Designing an antibody Fv against tubulin-specific chaperone A

The binder covers a helical surface of tubulin-specific chaperone A from Trebouxiaceae. Arginines and lysines crowd one part of this surface, while a leucine and a tyrosine lie among charged residues nearby.

Target sequence: MADQEIRQVKIKTGSVRRLAKELALYEKEREAEQAKVDRLKADGAEIHDLKHAENVLAEASMMIPDTRQRLQAALGDLKYLVAEVEDNPDVIASEEFAAAKAIIAEMEPLFQ

Starting Fv: VH: QVQLKESGPGLVAPSQSLSITCTVSGFSLTSYDVNWVRQPPGKGLEWLGMIIRSGFAFYNSALKSRLSISKDNSKSQVFLKMNSLHTDDTARYYCARDNIDSPMYWGQGTTLTVSS VL: DIQMTQSPASLSASVGETVTITCRASGNIVSELAWYQQKQGKSPQLLVYYASFLEDGVPSRFSGSGSGTQYSLKINSLQPEDFGSYYCQHELYPPYTFGGGTKLEIK

Co-folded model of the target and the binder:
């Protein structure tokens, strides 16, 4: 059943890649909202406008821990699957398995 | 069965505003990001922006002051709006689902002509 | 913002030849690079994602490679259907800029 195992490796690799990109995008969103807050402070903006921008920044900041937790869980699932299938020569020869190993290597340092 | 289809006005005068709608089917806008790309006649691809699952949008830096991207998850629609049109905005406009998961899907595109 | 420099802008080749198209990123994009093919009058189609992995249905004569700031698309044994335009795009952080494109023409 190498085709089924390869398909599962591809699916779980995709989940990790999606969550990793989402985390990066939320970090960029937070950076943009932080820059807006800093600009408003430097320009002496009205307190209502500054407080609104700070609330938006706080909301954007909260999405990062949630996404990181989901990424950690998805990474764990992928690592378990890779360990489960790594004794199958047809699977370990696949491009899907190579992609899984690559994303694991890229993502693991984020959680040590 | 994943499909994206762009619809827009076709012809618009300079200095006016553009609104193009991308209607999606076969997936949820709460699960995938959507990108906007344009291509002037005979020229290359230009990334315009994207809207992510949260509803936050990212924009091409050169066009950011004129662009707005929004969506309605319940209608499965993504909206591209562009103000202060010039003739240089004449292009084919595409929406595309993010390629994080293979396969990737593009709409057929819709042509916008900006002319007097 | 990361800029993509694609070369050559145009390329003439015969059926059966092998060609290489290159993209250089202005900063490390960590293999977050896609290659697209666009035939005249059609939407772009994804060929390669994450620098080296083929989209489903793409012939094995296409291959992507590279890391860091330097990436290549290689087309072995060109076929008549391979002529058209090719674009790279980075996907590390928005803006997801495209390269300028390569028009591949039959010699």
């Amino acid at each position: 059943m190498a085709d089924q195992e390869i398909r599962q490796v591809k699916i779980k690799t995709g989940s990790v890649r999606r969550l990793a990109k989402e985390l990066a995008l939320y970090e960029k969103e937070r950076e943009a909202e932080q820059a807006k807050v800093d600009r408003l402070k430097a320009d002496g903006a009205e307190i209502h406008d500054l407080k609104h921008a700070e609330n938006v920044l706080a909301e954007a900041s909260m999405m990062i821990p949630d996404t990181r937790q989901r990424l950690q869980a998805a990474l764990g699932d992928l690592k378990y699957l890779v360990a489960e299938v790594e004794d199958n020569p047809d699977v370990i020869a696949s491009e899907e398995f190579a992609a899984a190993k690559a994303i694991i290597a890229e993502m693991e340092p984020l959680f040590q | 069965q994943v499909q994206l289809k762009e619809s827009g006005p076709g012809l618009v005068a300079p200095s006016q505003s553009l609104s193009i709608t991308c209607t999606v089917s076969g997936f949820s806008l709460t699960s995938y990001d959507v990108n906007w790309v344009r291509q002037p006649p005979g020229k290359g691809l230009e990334w315009l922006g994207m809207i992510i699952r949260s509803g936050f949008a990212f924009y091409n830096s050169a066009l950011k002051s004129r662009l707005s991207i929004s969506k309605d998850n319940s209608k499965s629609q993504v909206f591209l709006k562009m103000n202060s049109l010039h003739t240089d905005d004449t292009a084919r406009y595409y929406c595309a689902r993010d390629n994080i998961d293979s396969p990737m899907y593009w709409g057929q595109g819709t042509t916008l002509t900006v002319s007097s | 913002d990361i800029q993509m420099t694609q070369s050559p802008a145009s390329l003439s080749a015969s059926v059966g030849e092998t060609v290489t198209i290159t993209c250089r990123a202005s900063g490390n994009i960590v293999s977050e690079l896609a290659w697209y093919q666009q035939k005249q009058g059609k939407s772009p189609q994804l060929l390669v994602y994450y620098a080296s992995f083929l989209e489903d249905g793409v012939p094995s004569r296409f291959s992507g490679s590279g890391s860091g700031t330097q990436y290549s698309l290689k087309i072995n044994s060109l076929q008549p259907e391979d002529f058209g335009s090719y674009y790279c795009q980075h996907e590390l952080y928005p803006p997801y800029t495209f390269g300028g494109g390569t028009k591949l023409e039959i010699k």

HC and LC mark the binder's heavy and light chains, and residues without a chain label belong to the target. Numbering runs sequentially along each chain. All structures and outcomes here are computed, so every effect on binding is a prediction rather than a measurement. Each variant is built on, and compared with, the best design so far.

1. HC F56H/I100N changes a CDR-H2 ring that rests on target E29 and a CDR-H3 side chain lying against target R17, R18 and K21. The variant scores far below the starting design. No reliable binding pose emerges. Making both residues more polar may remove useful packing, but their effects cannot be separated.

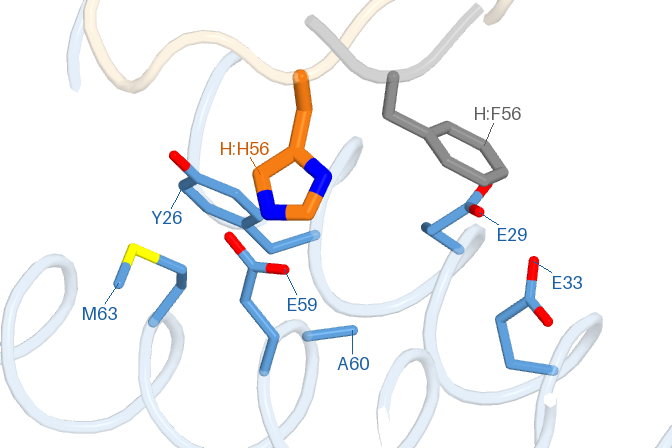
HC F56H near target Y26, E29 and E33, with the old side chain gray, the new one orange and target residues blue. Here and below, any dashes link polar atoms that lie close in one sampled model; some don't hold up in repeat predictions, and the text doesn't count them.

2. LC E32D shortens a CDR-H1-distant acid in CDR-L1 that forms salt bridges with target R17 and K21. It scores above the starting design and is carried forward. The aspartate bridges only K21, and HC S31 loses its backbone hydrogen bond to R18, so the contacts do not explain the gain.

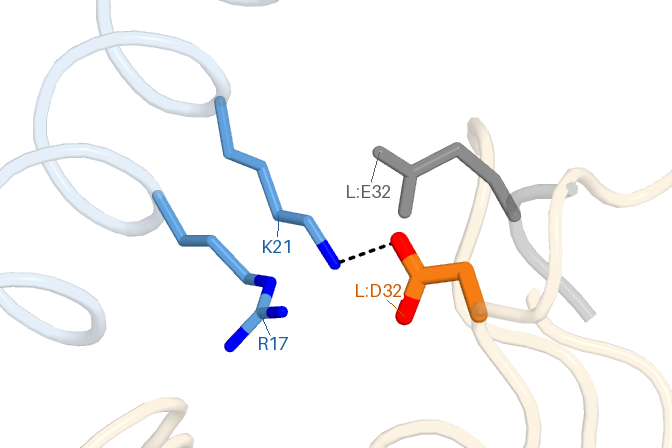
LC E32D beside target R17 and K21.

3. HC Y32V and LC Y96H replace tyrosines that graze target R18 from CDR-H1 and L25 from CDR-L3, respectively. Together they score below the best design so far. The valine has no persistent contact, and the histidine brushes K21. HC D98 gains a salt bridge to K21 and HC F56 reaches E33, so the cost may lie in how the tyrosines support their loops.

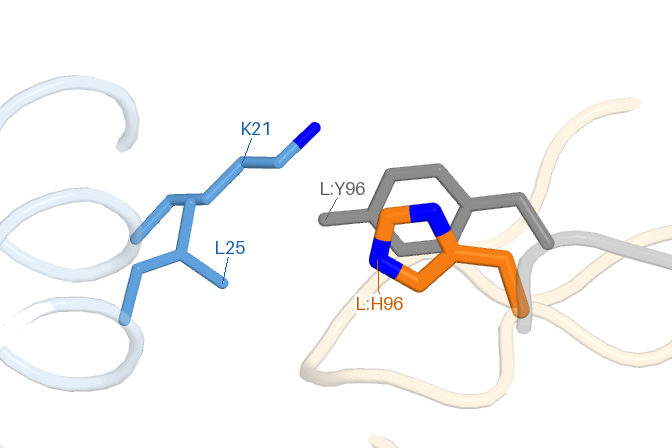
LC Y96H with target K21 and L25.

4. HC Y32F/R53Y alters the tyrosine grazing R18 and the CDR-H2 arginine that forms a salt bridge with target E22. This variant scores far below the best design so far. It cannot be placed confidently on the target, possibly in part because tyrosine cannot replace the arginine's charge.

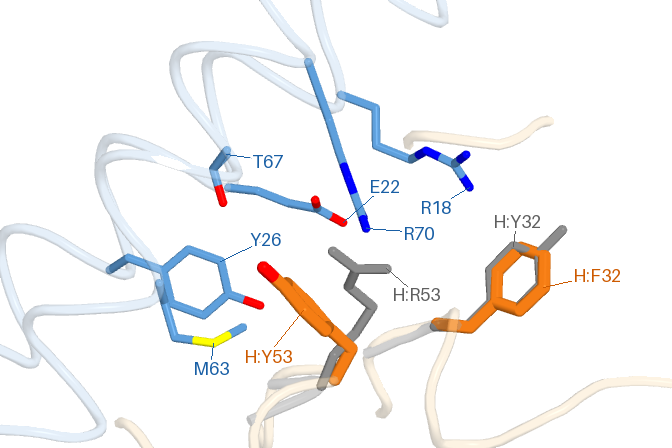
HC Y32F/R53Y laid onto the earlier pose, near target R18, E22 and Y26.

5. HC R53N with LC Y96L replaces the same partner of E22 and the ring at the edge of L25. The pair scores far below the best design so far, and its pose is uncertain. Loss of the salt bridge is again a plausible contributor.

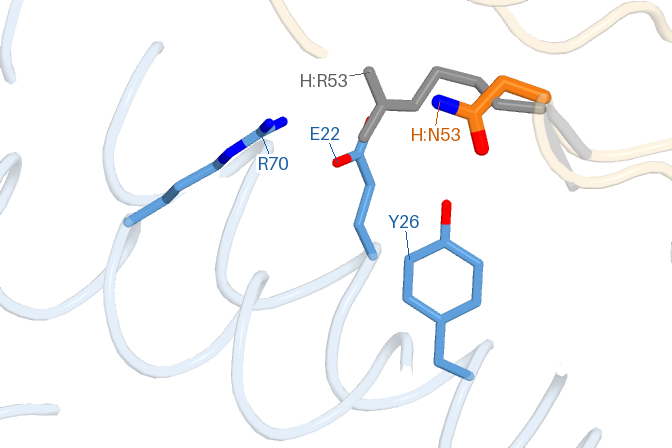
HC R53N laid onto the earlier pose, with target E22, Y26 and R70.

6. LC E91I/Y96V changes the CDR-L3 glutamate that has a backbone hydrogen bond with K21, along with the tyrosine near L25. It scores far below the best design so far. No dependable complex is predicted; removing an acid beside a basic patch may be part of the reason.

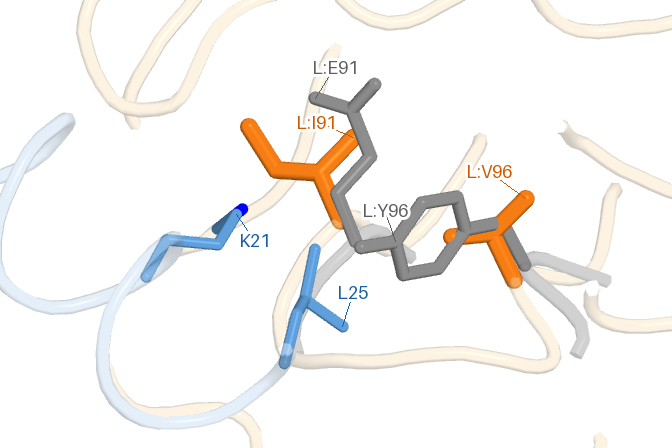
LC E91I/Y96V laid onto the earlier pose, beside target K21 and L25.

7. HC R53Y alone replaces the arginine paired with E22. It scores below the best design so far. In a shifted pose, the tyrosine lies against E22 and R70 and hydrogen-bonds to T67. Neighbours gain contact with Y26 but give up contacts with L25, E29 and A32. The salt bridge probably helps hold CDR-H2 in register.

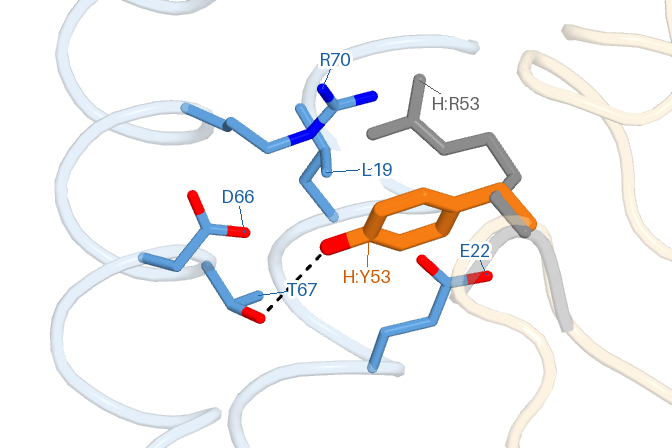
HC R53Y near target E22, T67 and R70, with the old binder laid onto the new pose.

8. LC Y50S changes a CDR-L2 ring packed against R17. The result scores below the best design so far. Serine hardly reaches R17, which suggests that the arginine's long side chain needs a broad surface to lie on.

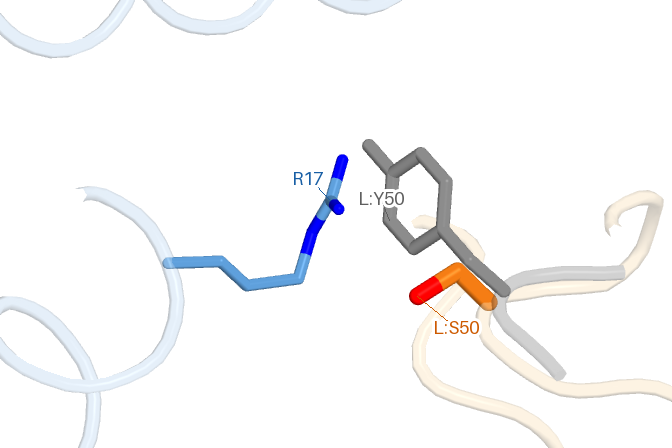
LC Y50S beside target R17.

9. HC F58W enlarges a CDR-H2 ring resting on L25 and K28, while LC L54Y replaces a CDR-L2 leucine skimming K10. The variant scores far below the best design so far. Tryptophan trades K28 for E29, the tyrosine finds no lasting partner, and HC I52, HC F56 and LC F53 each lose some packing. Added bulk may disturb the fit.

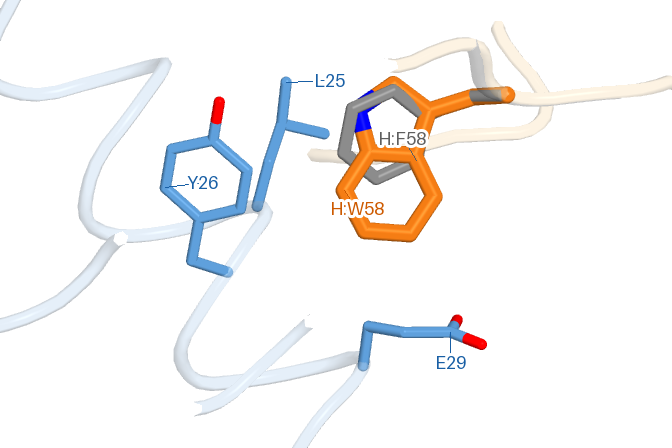
HC F58W near target L25, Y26 and E29, with the old binder laid onto the new pose.

10. LC D32Q/Y50A replaces the acid bridging K21 and the ring against R17. It scores below the best design so far. Glutamine makes no stable contact and alanine only brushes R17. LC Y96 now packs against K21, apparently too little to offset the missing charge and ring.

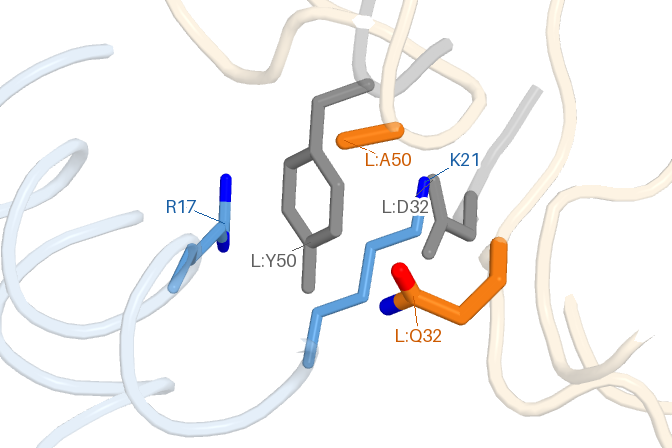
LC D32Q/Y50A with target R17 and K21.

11. LC E91D shortens the acid that shares a backbone hydrogen bond with K21. It scores above the best design so far and is kept. Aspartate retains that bond, packs against K21 and adds a salt bridge to R17. LC D32 now bridges R17 too, and LC Y50 reaches T13. The shorter side chain seems to place its charge better within the basic patch.

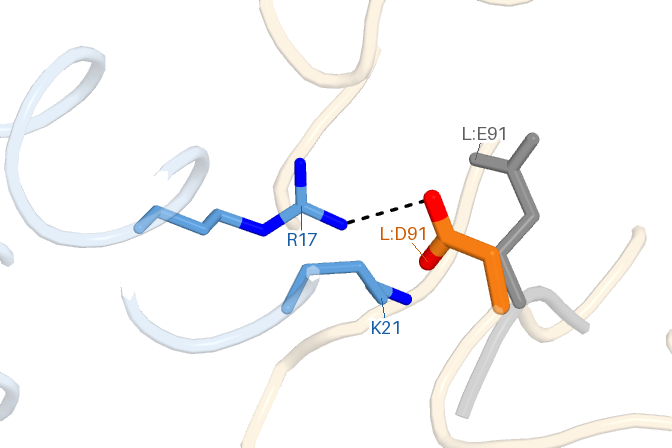
LC E91D beside target R17 and K21.

12. HC F56L replaces the ring lying over E29 and A32. This single change scores far below the best design so far. Leucine touches Y26 and E29, while hydrogen bonds from HC R53 to Y26 and HC S54 to E29 disappear, and HC F58 leaves K28. The flat ring's shape probably matters beyond its hydrophobicity.

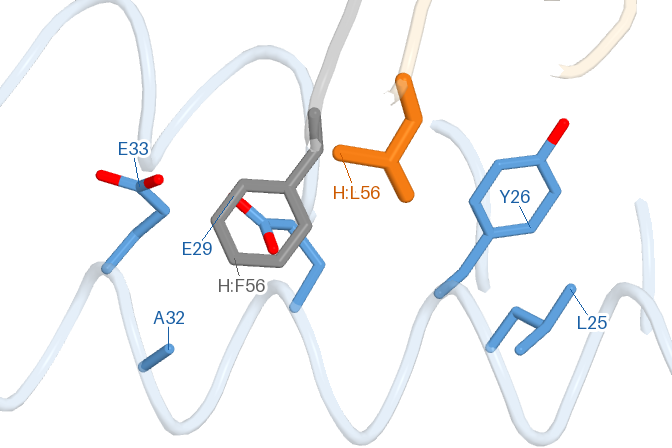
HC F56L among target Y26, E29 and A32.

13. HC F56H/I100L comes with LC Y96N. Beforehand, HC F56 covers E29 and A32, LC Y96 grazes K21 and L25, and HC I100 lies against R17, R18 and K21, with a backbone hydrogen bond to R17. The combination scores far below the best design so far. Histidine hydrogen-bonds to E29, leucine keeps only R18, and asparagine has no consistent contact. The pose shifts, loosening CDR-H2 and bringing HC D33 near E22, where the like charges probably repel.

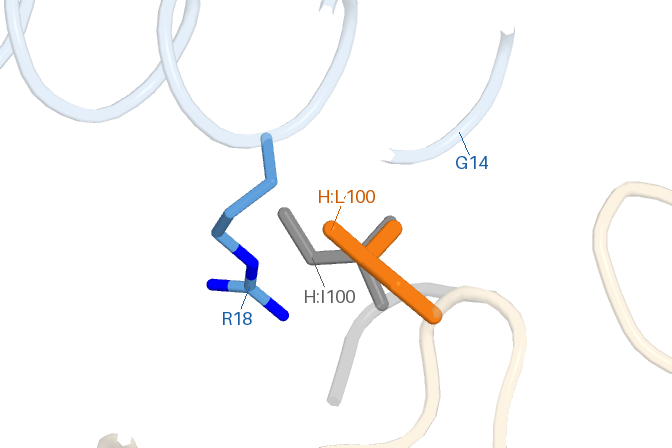
HC I100L near target G14 and R18, with the old binder laid onto the new pose.

14. HC N99E/I100V changes a CDR-H3 asparagine brushing R18 and the isoleucine spanning R17, R18 and K21. It scores far below the best design so far. Glutamate finds no steady partner, valine touches only K21, and CDR-L2 loses packing on T13 and A99. An acid near this basic patch seems to need precise placement, though either change could be responsible.

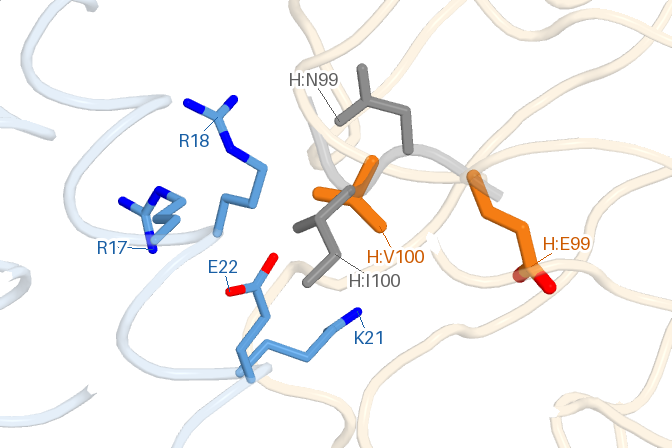
HC N99E/I100V with target R17, R18, K21 and E22.

15. HC S54T/I100R changes the CDR-H2 serine hydrogen-bonded to E29 and the same isoleucine on the basic patch. The pair scores above the best design so far, and both are carried forward. Threonine keeps the bond and adds packing on Y26, while arginine lies against R18 and E22, although HC I52 leaves L25. The extra methyl group or a positive charge near E22 may help; neither is tested alone.

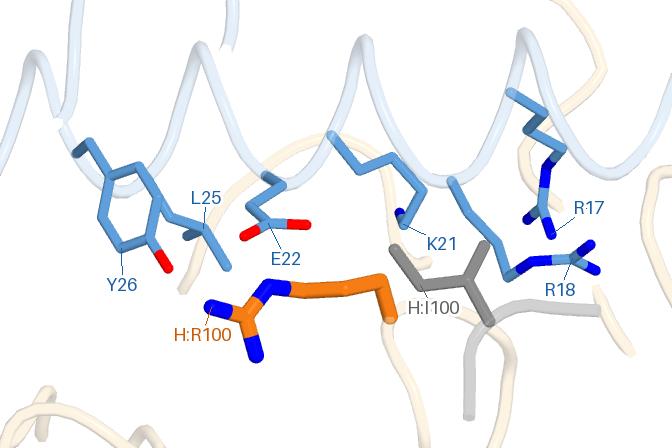
HC I100R among target R17, R18, K21 and E22.

16. HC R53Y is combined with LC L54E/D91A. The arginine pairs with E22, the leucine has a backbone hydrogen bond with K10, and the aspartate bridges R17 and K21. This variant scores far below the best design so far and yields no trustworthy pose. Removing salt bridges from both chains is a likely cause.

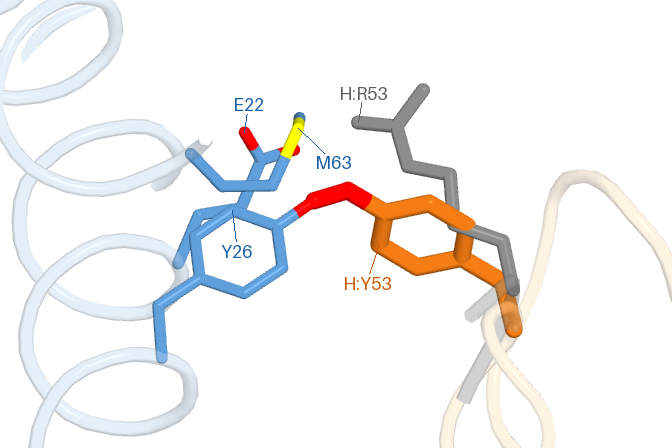
HC R53Y with target E22, Y26 and M63.

17. HC R100G/S102G and LC V30I change the arginine against R18 and E22, a CDR-H3 serine without regular target contact, and a CDR-L1 valine grazing E106. The variant scores above the best design so far, and all three changes stay. HC G100 makes backbone hydrogen bonds to R17 and K21, while contacts at the other two positions are unchanged. HC M50 gains L25, and LC D91 exchanges its backbone bond to K21 for packing. Glycines may let the loop settle closer, but no change is isolated.

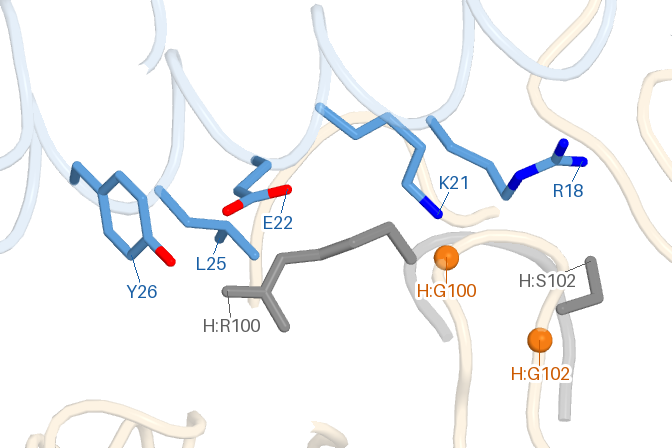
HC R100G/S102G near target R18, K21 and E22.

18. LC S52T adds a methyl group to a CDR-L2 serine that just reaches E95. It scores about level with the best design so far and is not kept. Threonine packs against E95, but this peripheral contact appears to add little.

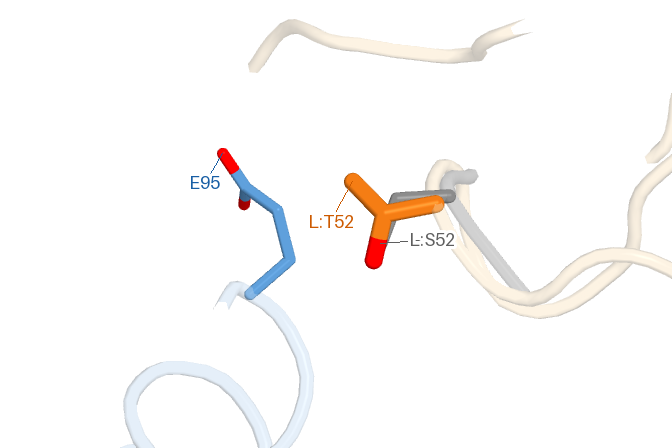
LC S52T beside target E95.

The best design overall is variant 17, which carries HC S54T/I100G/S102G and LC V30I/E32D/E91D. It scores far above the start, and its interface is predicted with confidence.

Final Fv: VH: QVQLKESGPGLVAPSQSLSITCTVSGFSLTSYDVNWVRQPPGKGLEWLGMIIRTGFAFYNSALKSRLSISKDNSKSQVFLKMNSLHTDDTARYYCARDNGDGPMYWGQGTTLTVSS VL: DIQMTQSPASLSASVGETVTITCRASGNIISDLAWYQQKQGKSPQLLVYYASFLEDGVPSRFSGSGSGTQYSLKINSLQPEDFGSYYCQHDLYPPYTFGGGTKLEIK

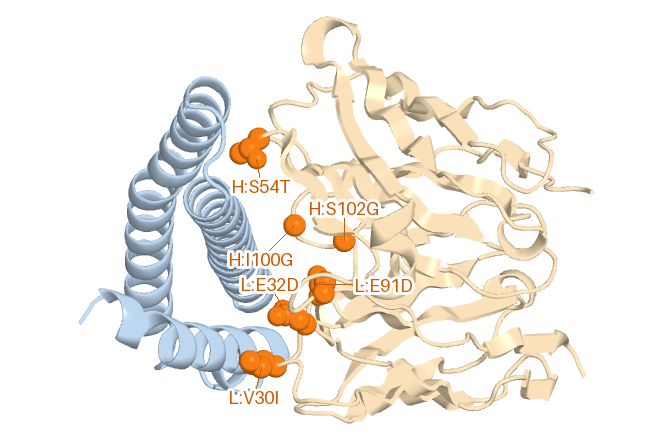
The final complex, with the target pale blue, the binder pale orange and side chains that differ from the start as orange spheres.

At the target's basic patch, the predictions favor short, well-placed acids: LC D32 and LC D91 toward R17 and K21, and HC D101 toward R17 and R18. They also favor a ring at LC Y50 against R17, with LC F53 covering K10, T13, E96 and A99. HC position 100 can work through its backbone alone, although glycine there is only assessed alongside other changes.

Further along the helix, the predictions favor a positive HC R53 opposite E22, a small hydroxyl side chain at HC 54 for E29, and phenylalanines at HC 56 and HC 58. HC M50, HC I52 and LC P94 complete the hydrophobic cover of L25.

The clearest changes to avoid are removing the charge of HC R53 or the rings of HC F56 and LC Y50. On evidence from combined changes only, the predictions also disfavor neutralizing LC D32 or LC D91, enlarging HC F58 and replacing LC Y96.